Side-chain changes in a minibinder against peptide-methionine (S)-S-oxide reductase

The target is peptide-methionine (S)-S-oxide reductase from Apatococcus.

Target sequence: MASNGNVPSNLETATFGMGCFWSPDATFSKVEGVVKTSVGYTGGSNPEPTYNSVCSNDGHTEAIKVVYDPSKVSYEQLLKTFITHHDPSRASGKAQYKSGIWTHDESQEAAARKVLQDYTDSHNGKQVATSVEPAGAWHDAEDYHQKYYVKETASTMI

Starting binder, 94 residues: MSLEEKLLELQYKVLNDESDLKQFKKKFKKEIEEIEKLMLENIENKQEVYEYISDISHLGEKYAEKHGISKKKLDKFMRKMIALADELAEKMPQ

Co-folded model of the target and the binder:
């Protein structure tokens, strides 16, 4: 509840893995109602992951953490961004690039599973590779991986 | 040579490189240019671009660790690689 998960009570958190985490940071930061994005490592058991250990297959996945205002954007809208900005049917050979949804409550789990089922239904039964898991420990990636985006100045990035 | 074979060759060269930093940077830049060409010829989507460039960037991190390259120089290198990935991804049809 405190330190690394200290999100104001009127905001919510979504966590997605969708391959290399360099691209989704910019994608989600442009969504109205998203307050902050950060990239990191989750889903594995290494208590002190680094870029080097994750690249060496320590079991963690590269993921984006999205803090959002639910009065301005719904979790379902974030799931649509997730599903349309990578290929959820592509299985990765590495945990590092796994497609995944780390859910923060039962409502997120239900919505995630529905979106994945809708994808399968609309793609002739195509099986998704995306996992749905309860959110666990989060580890911010090194500073050089973070693309900072200020909502008012998104046009000034890099 | 396939993109995968080129990446294995690069890994071998980086792990066994004994040249000074200046010579290494010149060689590494040339290797990256060849890989960029292969990527443009052989892959079609943004996700693969980011994954390949990330893997190449990790090789640069291994070199920096082996040769005591400063954190500041490594950070600058990594940001350039991220910028390269963004640039190449914009050229993909997917």
């Amino acid at each position: 509840m405190a330190s690394n998960g200290n999100v104001p009570s009127n905001l919510e958190t979504a966590t997605f893995g969708m391959g290399c985490f360099w691209s989704p940071d910019a994608t989600f930061s442009k969504v109205e109602g998203v307050v902050k994005t950060s990239v990191g490592y989750t889903g594995g058991s290494n208590p002190e992951p680094t870029y080097n250990s994750v690249c060496s297959n320590d079991g963690h996945t590269e993921a984006i953490k999205v803090v959002y205002d639910p009065s301005k954007v719904s979790y379902e809208q974030l799931l649509k961004t997730f599903i349309t900005h990578h290929d959820p049917s592509r299985a990765s050979g590495k945990a590092q690039y796994k497609s995944g949804i780390w859910t923060h409550d039962e409502s997120q789990e239900a919505a995630a599973r529905k979106v994945l089922q809708d994808y399968t239904d609309s793609h002739n039964g195509k099986q998704v590779a995306t996992s749905v898991e309860p959110a666990g420990a989060w580890h911010d990636a090194e500073d050089y991986h973070q693309k900072y985006y200020v909502k008012e100045t998104a046009s000034t990035m890099i | 040579m396939s993109l995968e074979e080129k990446l294995l060759e690069l890994q071998y060269k980086v792990l066994n490189d004994e040249s000074d930093l200046k010579q290494f940077k010149k060689k590494f830049k040339k290797e990256i240019e060849e890989i960029e060409k292969l990527m443009l010829e052989n892959i079609e989507n943004k996700q693969e671009v980011y994954e390949y460039i990330s893997d190449i960037s990790h090789l640069g991190e291994k070199y920096a660790e082996k040769h005591g390259i400063s954190k500041k120089k490594l950070d600058k290198f990594m940001r350039k690689m991220i910028a390269l990935a963004d640039e190449l991804a914009e050229k993909m049809p997917q």

All structures and effects on binding reported here come from computation, and none has been measured.

Once L15F/Q47N/H58W is made, the binder is predicted to grip the target far more loosely than the starting design does. Before the changes, Q47 and H58 in binder helix 3 touch the target: Q47 rests against its R90, and H58 hydrogen-bonds to its N52 and lies against its C55. Binder L15, in helix 1, makes no lasting contact. The variant cannot be placed reliably on the target, so its contacts are unknown, and the starting design remains the template.

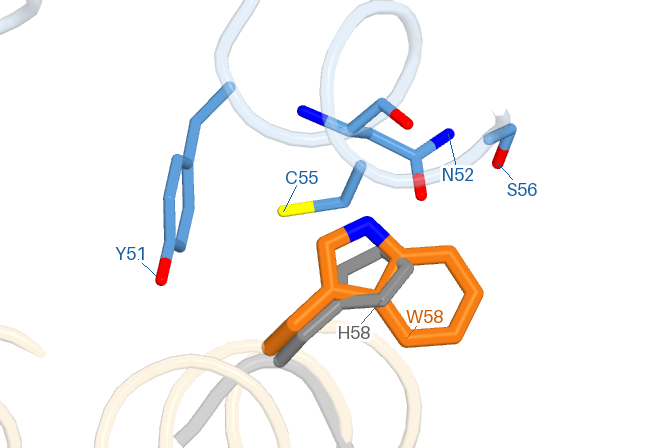
H58W laid onto the earlier design's pose near target Y51, N52, C55 and S56, with the old side chain gray, the new one orange and target residues blue. Each close-up shows one of several predicted models, with close polar atoms joined by dashes; only those that persist from model to model count as bonds in the text.

As far as binding the target goes, S57A/E61Q is predicted to be strongly beneficial. Both helix 3 residues only graze the target beforehand. Now binder A57 sits against target W22, binder Q61 hydrogen-bonds to target Y144, and binder R79 gains a hydrogen bond to the backbone of target D143. Removing a hydroxyl and a charge plausibly suits this aromatic surface, although the two effects cannot be separated. This variant becomes the template.

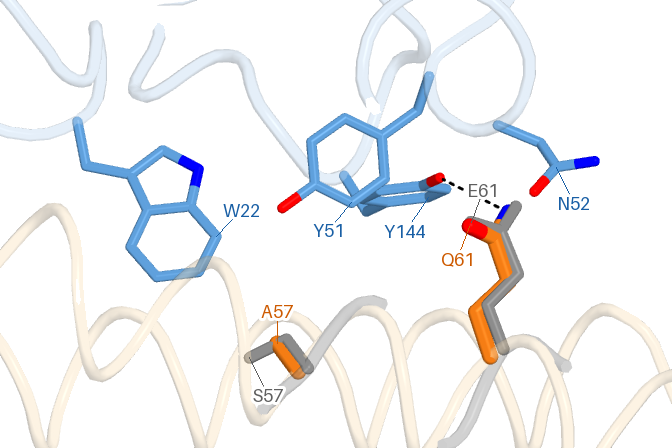
E61Q and S57A with target W22, Y51, N52 and Y144.

When Q47T/E51K/M78D is introduced into the template, predicted binding declines sharply. In the template, binder Q47 is only lightly engaged, E51 forms a salt bridge with target R90 and leans on target Y97, and M78 in helix 4 lies against target Y51 and Y144. No dependable bound structure emerges for the variant. A positive charge facing the arginine and a negative charge among aromatic rings are both likely liabilities. The template is kept.

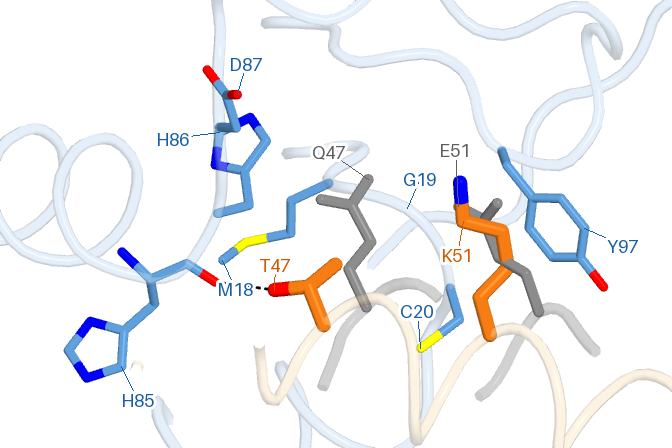
E51K and Q47T with target residues including C20, H86, D87 and Y97.

The Q11E/M39I/D75A substitution is expected to enhance affinity for the target. Binder positions 11 and 39, in helices 1 and 2, lie outside the interface before and after. Binder A75 touches target Y144 just as D75 does. A methyl group may be a better neighbor for that ring than a carboxylate, but the distant changes could also contribute. All three are carried forward.

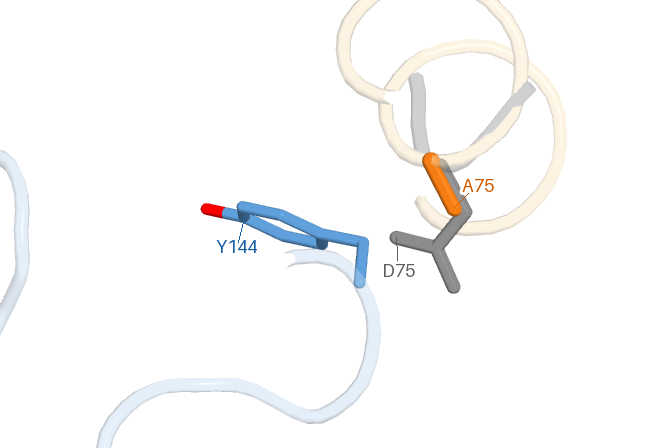
D75A beside target Y144.

Variant Q47M/E51P/I82M has a predicted affinity far below the template's. Binder M47 touches target S23 in place of the glutamine's hydrogen bond to the backbone of target D87. Binder P51 meets target C20 and Y97 but loses the salt bridge to R90 and the backbone hydrogen bond to Y97; proline may also distort helix 3. Binder M82 keeps the isoleucine's contact with target W22 and reaches H145 and K147, while binder A85 leaves W22. Binder E48 takes over the salt bridge, evidently without making up the loss, and the changes are discarded.

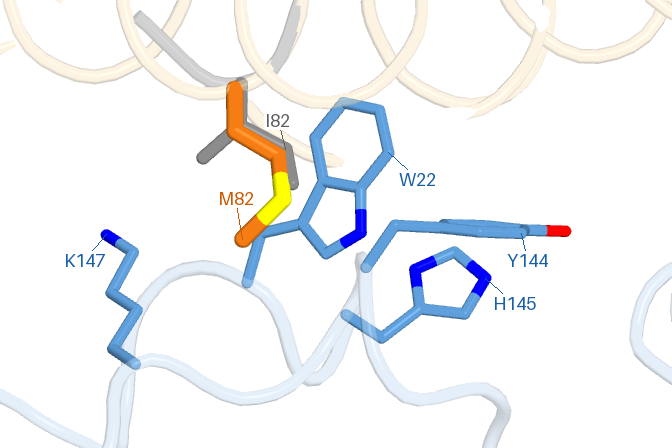
I82M with target W22, Y144, H145 and K147.

With the template as the baseline, E51W/H58Y greatly lowers computed affinity. Binder W51 lies against target R90 and Y97 without the glutamate's polar bonds, and binder E48 again pairs with R90. Binder Y58 touches target N52 and C55, but hydrogen-bonds to target S56 instead of N52. Binder I53 also loses contact with target W22, and binder S54 loses a hydrogen bond to target Y51, suggesting that the larger rings shift helix 3. The template stands.

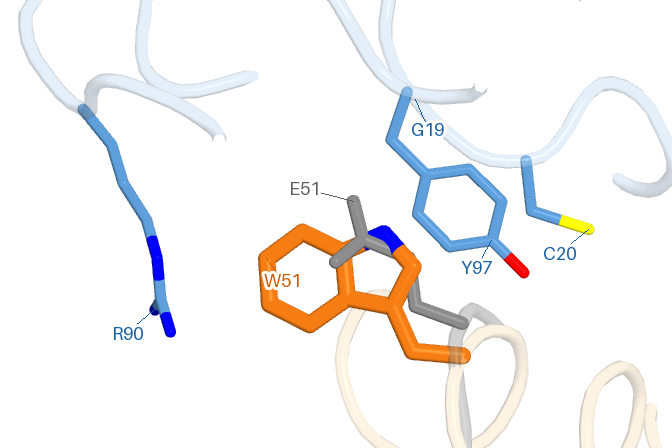
E51W with target G19, C20, R90 and Y97.

Once K25L/I56A is made, the binder is expected to hold the target more tightly than the template does. Neither position, in helices 2 and 3 respectively, has a persistent target contact before or after. Elsewhere, binder D55 settles against target Y97 and binder M78 reaches target W22, while binder I53 leaves that tryptophan. The helices may be seated differently, but the contacts offer no direct explanation. This variant is the new template.

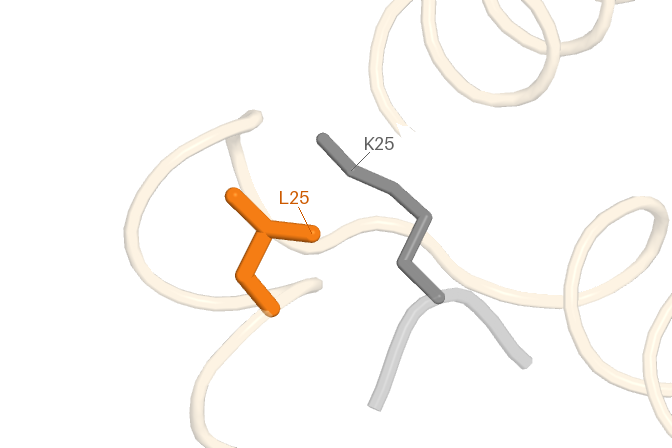
K25L, with the old binder laid onto the new pose and no target residue close enough to be drawn.

For target binding, E48D/Y50W is predicted to be detrimental. Binder D48 forms a salt bridge with target R90, which E48 only brushes. Binder W50 covers target C20, W22 and S23, as the tyrosine does. However, binder Q47 loses its bond to the backbone of target D87, and binder M78 no longer reaches target W22. The bulkier indole may displace neighboring contacts. Neither change is retained.

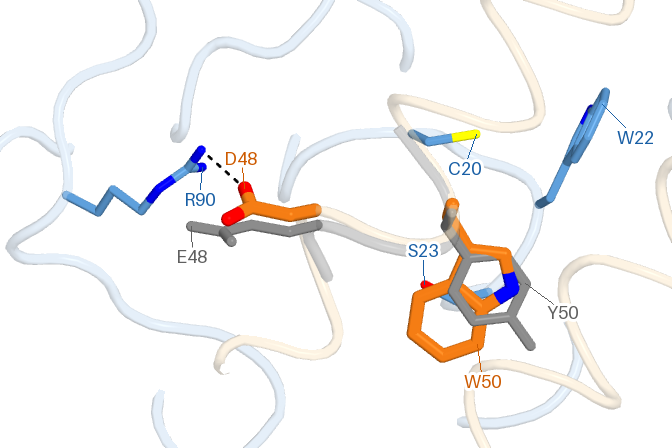
Y50W and E48D with target C20, W22, S23 and R90.

When Q47K/M78V enters the template, modelled binding declines steeply. Binder K47 exchanges the bond to target D87 for hydrogen bonds to target S23 and the M18 backbone, and lies against target H86. Binder V78 touches target Y144 alone, whereas methionine also spans W22 and Y51, probably because it is longer and more flexible. Binder E51 and S54 both lose hydrogen bonds to target Y97. The template is unchanged.

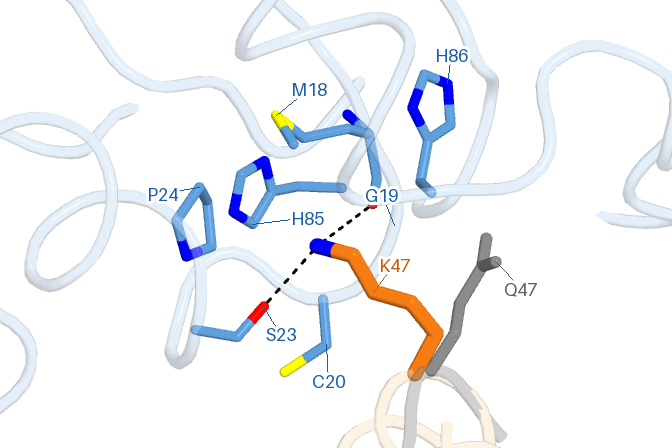
Q47K with target residues including M18, S23 and H86.

The E65L/M78E substitution reduces predicted affinity. At binder position 65 in helix 3, leucine cannot make the glutamate's hydrogen bond to target N52 and drops out of the interface. Binder E78 keeps target Y144 but loses W22 and Y51. Glutamate is nearly as long as methionine, so this site seems to need nonpolar character as well as reach, though either change could account for the decline. Both are set aside.

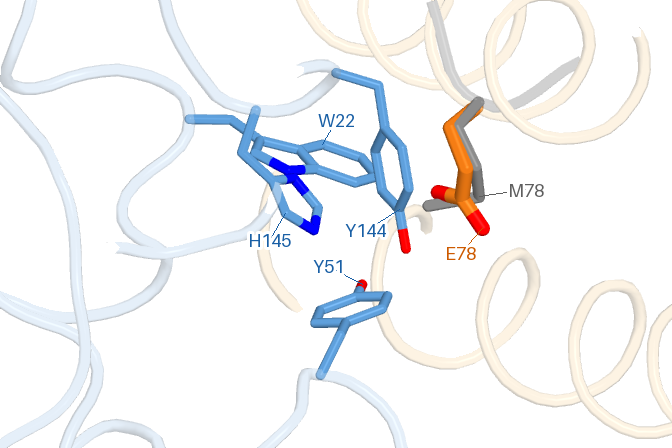
M78E with target W22, Y51, Y144 and H145.

Variant Y50W/K62F shows decreased computed affinity relative to the template. Binder W50 again retains the tyrosine's contacts with target C20, W22 and S23. Binder K62 only skims target N52, and F62 finds no stable partner. Binder E51 and S54 lose their hydrogen bonds to target Y97. With a different companion change, tryptophan at position 50 again coincides with lost bonds nearby, which suggests that it is too large. The template is retained.

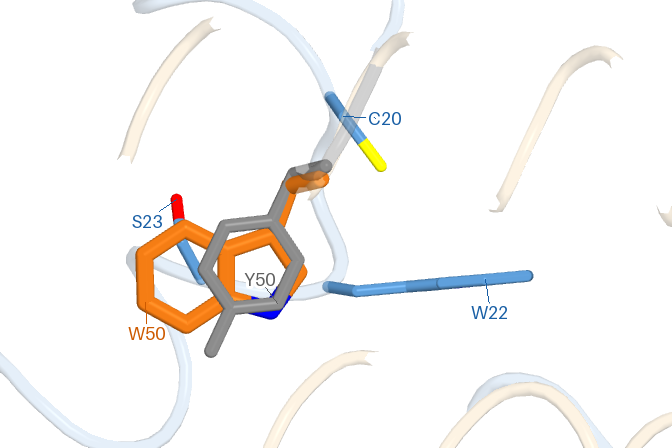
Y50W with target C20, W22 and S23.

Against the template, Y50R/I82S/D86A lowers predicted affinity. Binder R50 stays against target C20 and S23 and hydrogen-bonds to the latter, but gives up W22. In helix 4, binder S82 still touches target W22 and adds a hydrogen bond to target K147, while A86 loses the aspartate's salt bridge to that lysine. Binder A57 and M81 move against W22, and binder E51 loses its backbone bond to target Y97. The new bonds apparently do not repay the loss of ring contact and charge pairing, and the variant is dropped.

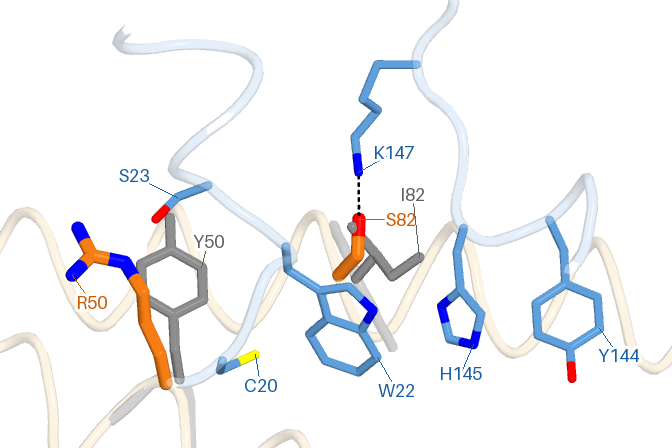
Y50R and I82S with target residues including W22, S23 and K147.

Once Q47R/E48D/M78D is made, the modelled grip on the target is much looser than the template's. Binder R47 trades the bond to target D87 for one to the backbone of target Y97 and touches target H86, but brings a positive charge close to target R90. Binder D48 again pairs with R90. Binder D78 hydrogen-bonds to target Y144 yet loses W22 and Y51, and binder A85 also leaves W22. Repulsion and reduced coverage of the aromatic rings probably both contribute. None of these changes is carried forward.

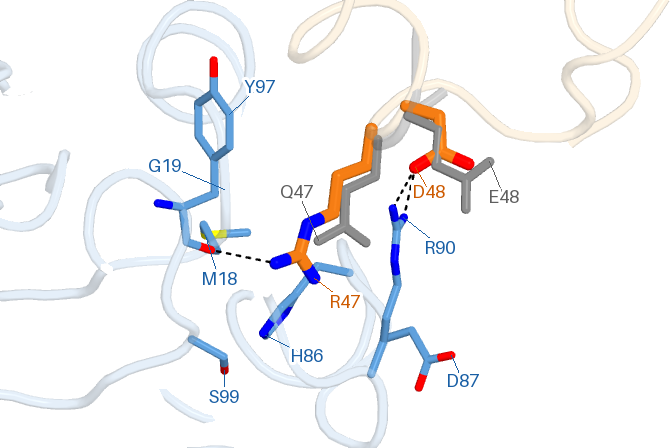
Q47R and E48D with target residues including H86, D87, R90 and Y97.

In terms of predicted binding, Y50H/M78S is strongly detrimental. Binder H50 has the same target neighbors as the tyrosine, C20, W22 and S23, but offers a smaller, more polar ring. Binder S78 reaches only target Y144, like the valine, glutamate and aspartate before it. Binder Q61 gains contact with target Y51 and binder L74 with target Y144, while binder R79 leaves Y144. Less nonpolar surface around target W22 is a plausible cause. The template stays.

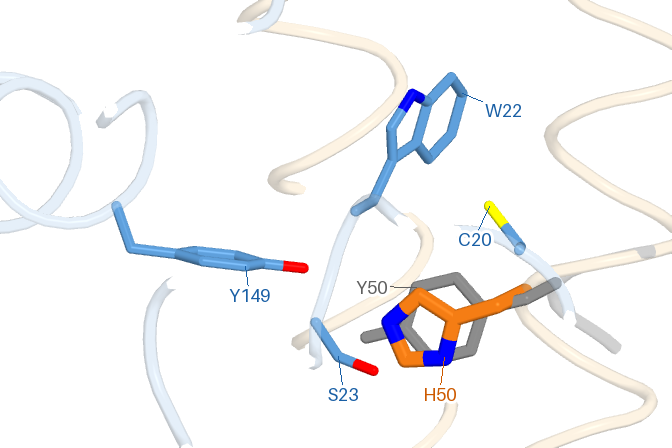
Y50H with target C20, W22, S23 and Y149.

When K13E/H58W is added to the template, binding is predicted to decline. Binder position 13, in helix 1, stays clear of the target. Binder W58 preserves the histidine's hydrogen bond to target N52 and contact with C55, and extends to target Y51 and S56. Binder L74 gains contact with target Y144, but binder E51 loses its backbone bond to target Y97. The broader contact brings no overall gain, perhaps because the large ring shifts helix 3, and the variant is not adopted.

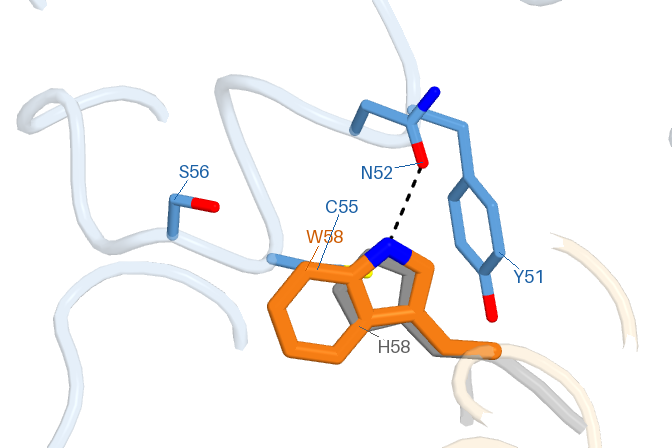
H58W with target Y51, N52, C55 and S56.

The best design overall combines S57A/E61Q, Q11E/M39I/D75A and K25L/I56A. It is predicted to bind far more strongly than the starting design, and its interface is modelled with confidence.

Final binder: MSLEEKLLELEYKVLNDESDLKQFLKKFKKEIEEIEKLILENIENKQEVYEYISDAAHLGQKYAEKHGISKKKLAKFMRKMIALADELAEKMPQ

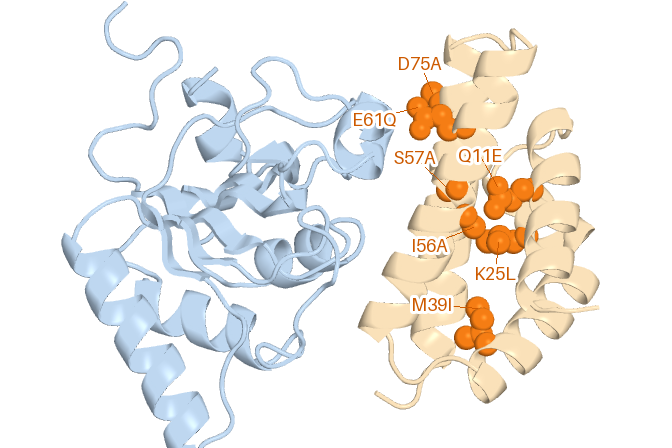
The final complex, with the target pale blue, the binder pale orange and side chains that differ from the start as orange spheres.

The predictions favor a binder whose helices 3 and 4 cover target W22, Y51 and Y144 with well-fitted, largely nonpolar side chains. These are a tyrosine at binder position 50, a long, flexible methionine at 78, isoleucine at 82 and small alanines at 57, 75 and 85. A neutral amide at binder position 61 hydrogen-bonds to target Y144.

Around this core, the favored design uses acidic binder residues E51, D55 and D86 to pair with target R90, K94 and K147, respectively. Binder Q47 hydrogen-bonds to the backbone of target D87, binder S54 to target Y51 and Y97, and binder H58 and E65 to target N52.

Because every variant combines changes, preferences at single positions remain inferences. The predictions argue against shortening or charging binder M78, replacing Q47, Y50 or E51, enlarging H58, and placing a positive charge near target R90. They favor keeping the established hydrogen bonds and aromatic coverage over gaining new contacts at their expense.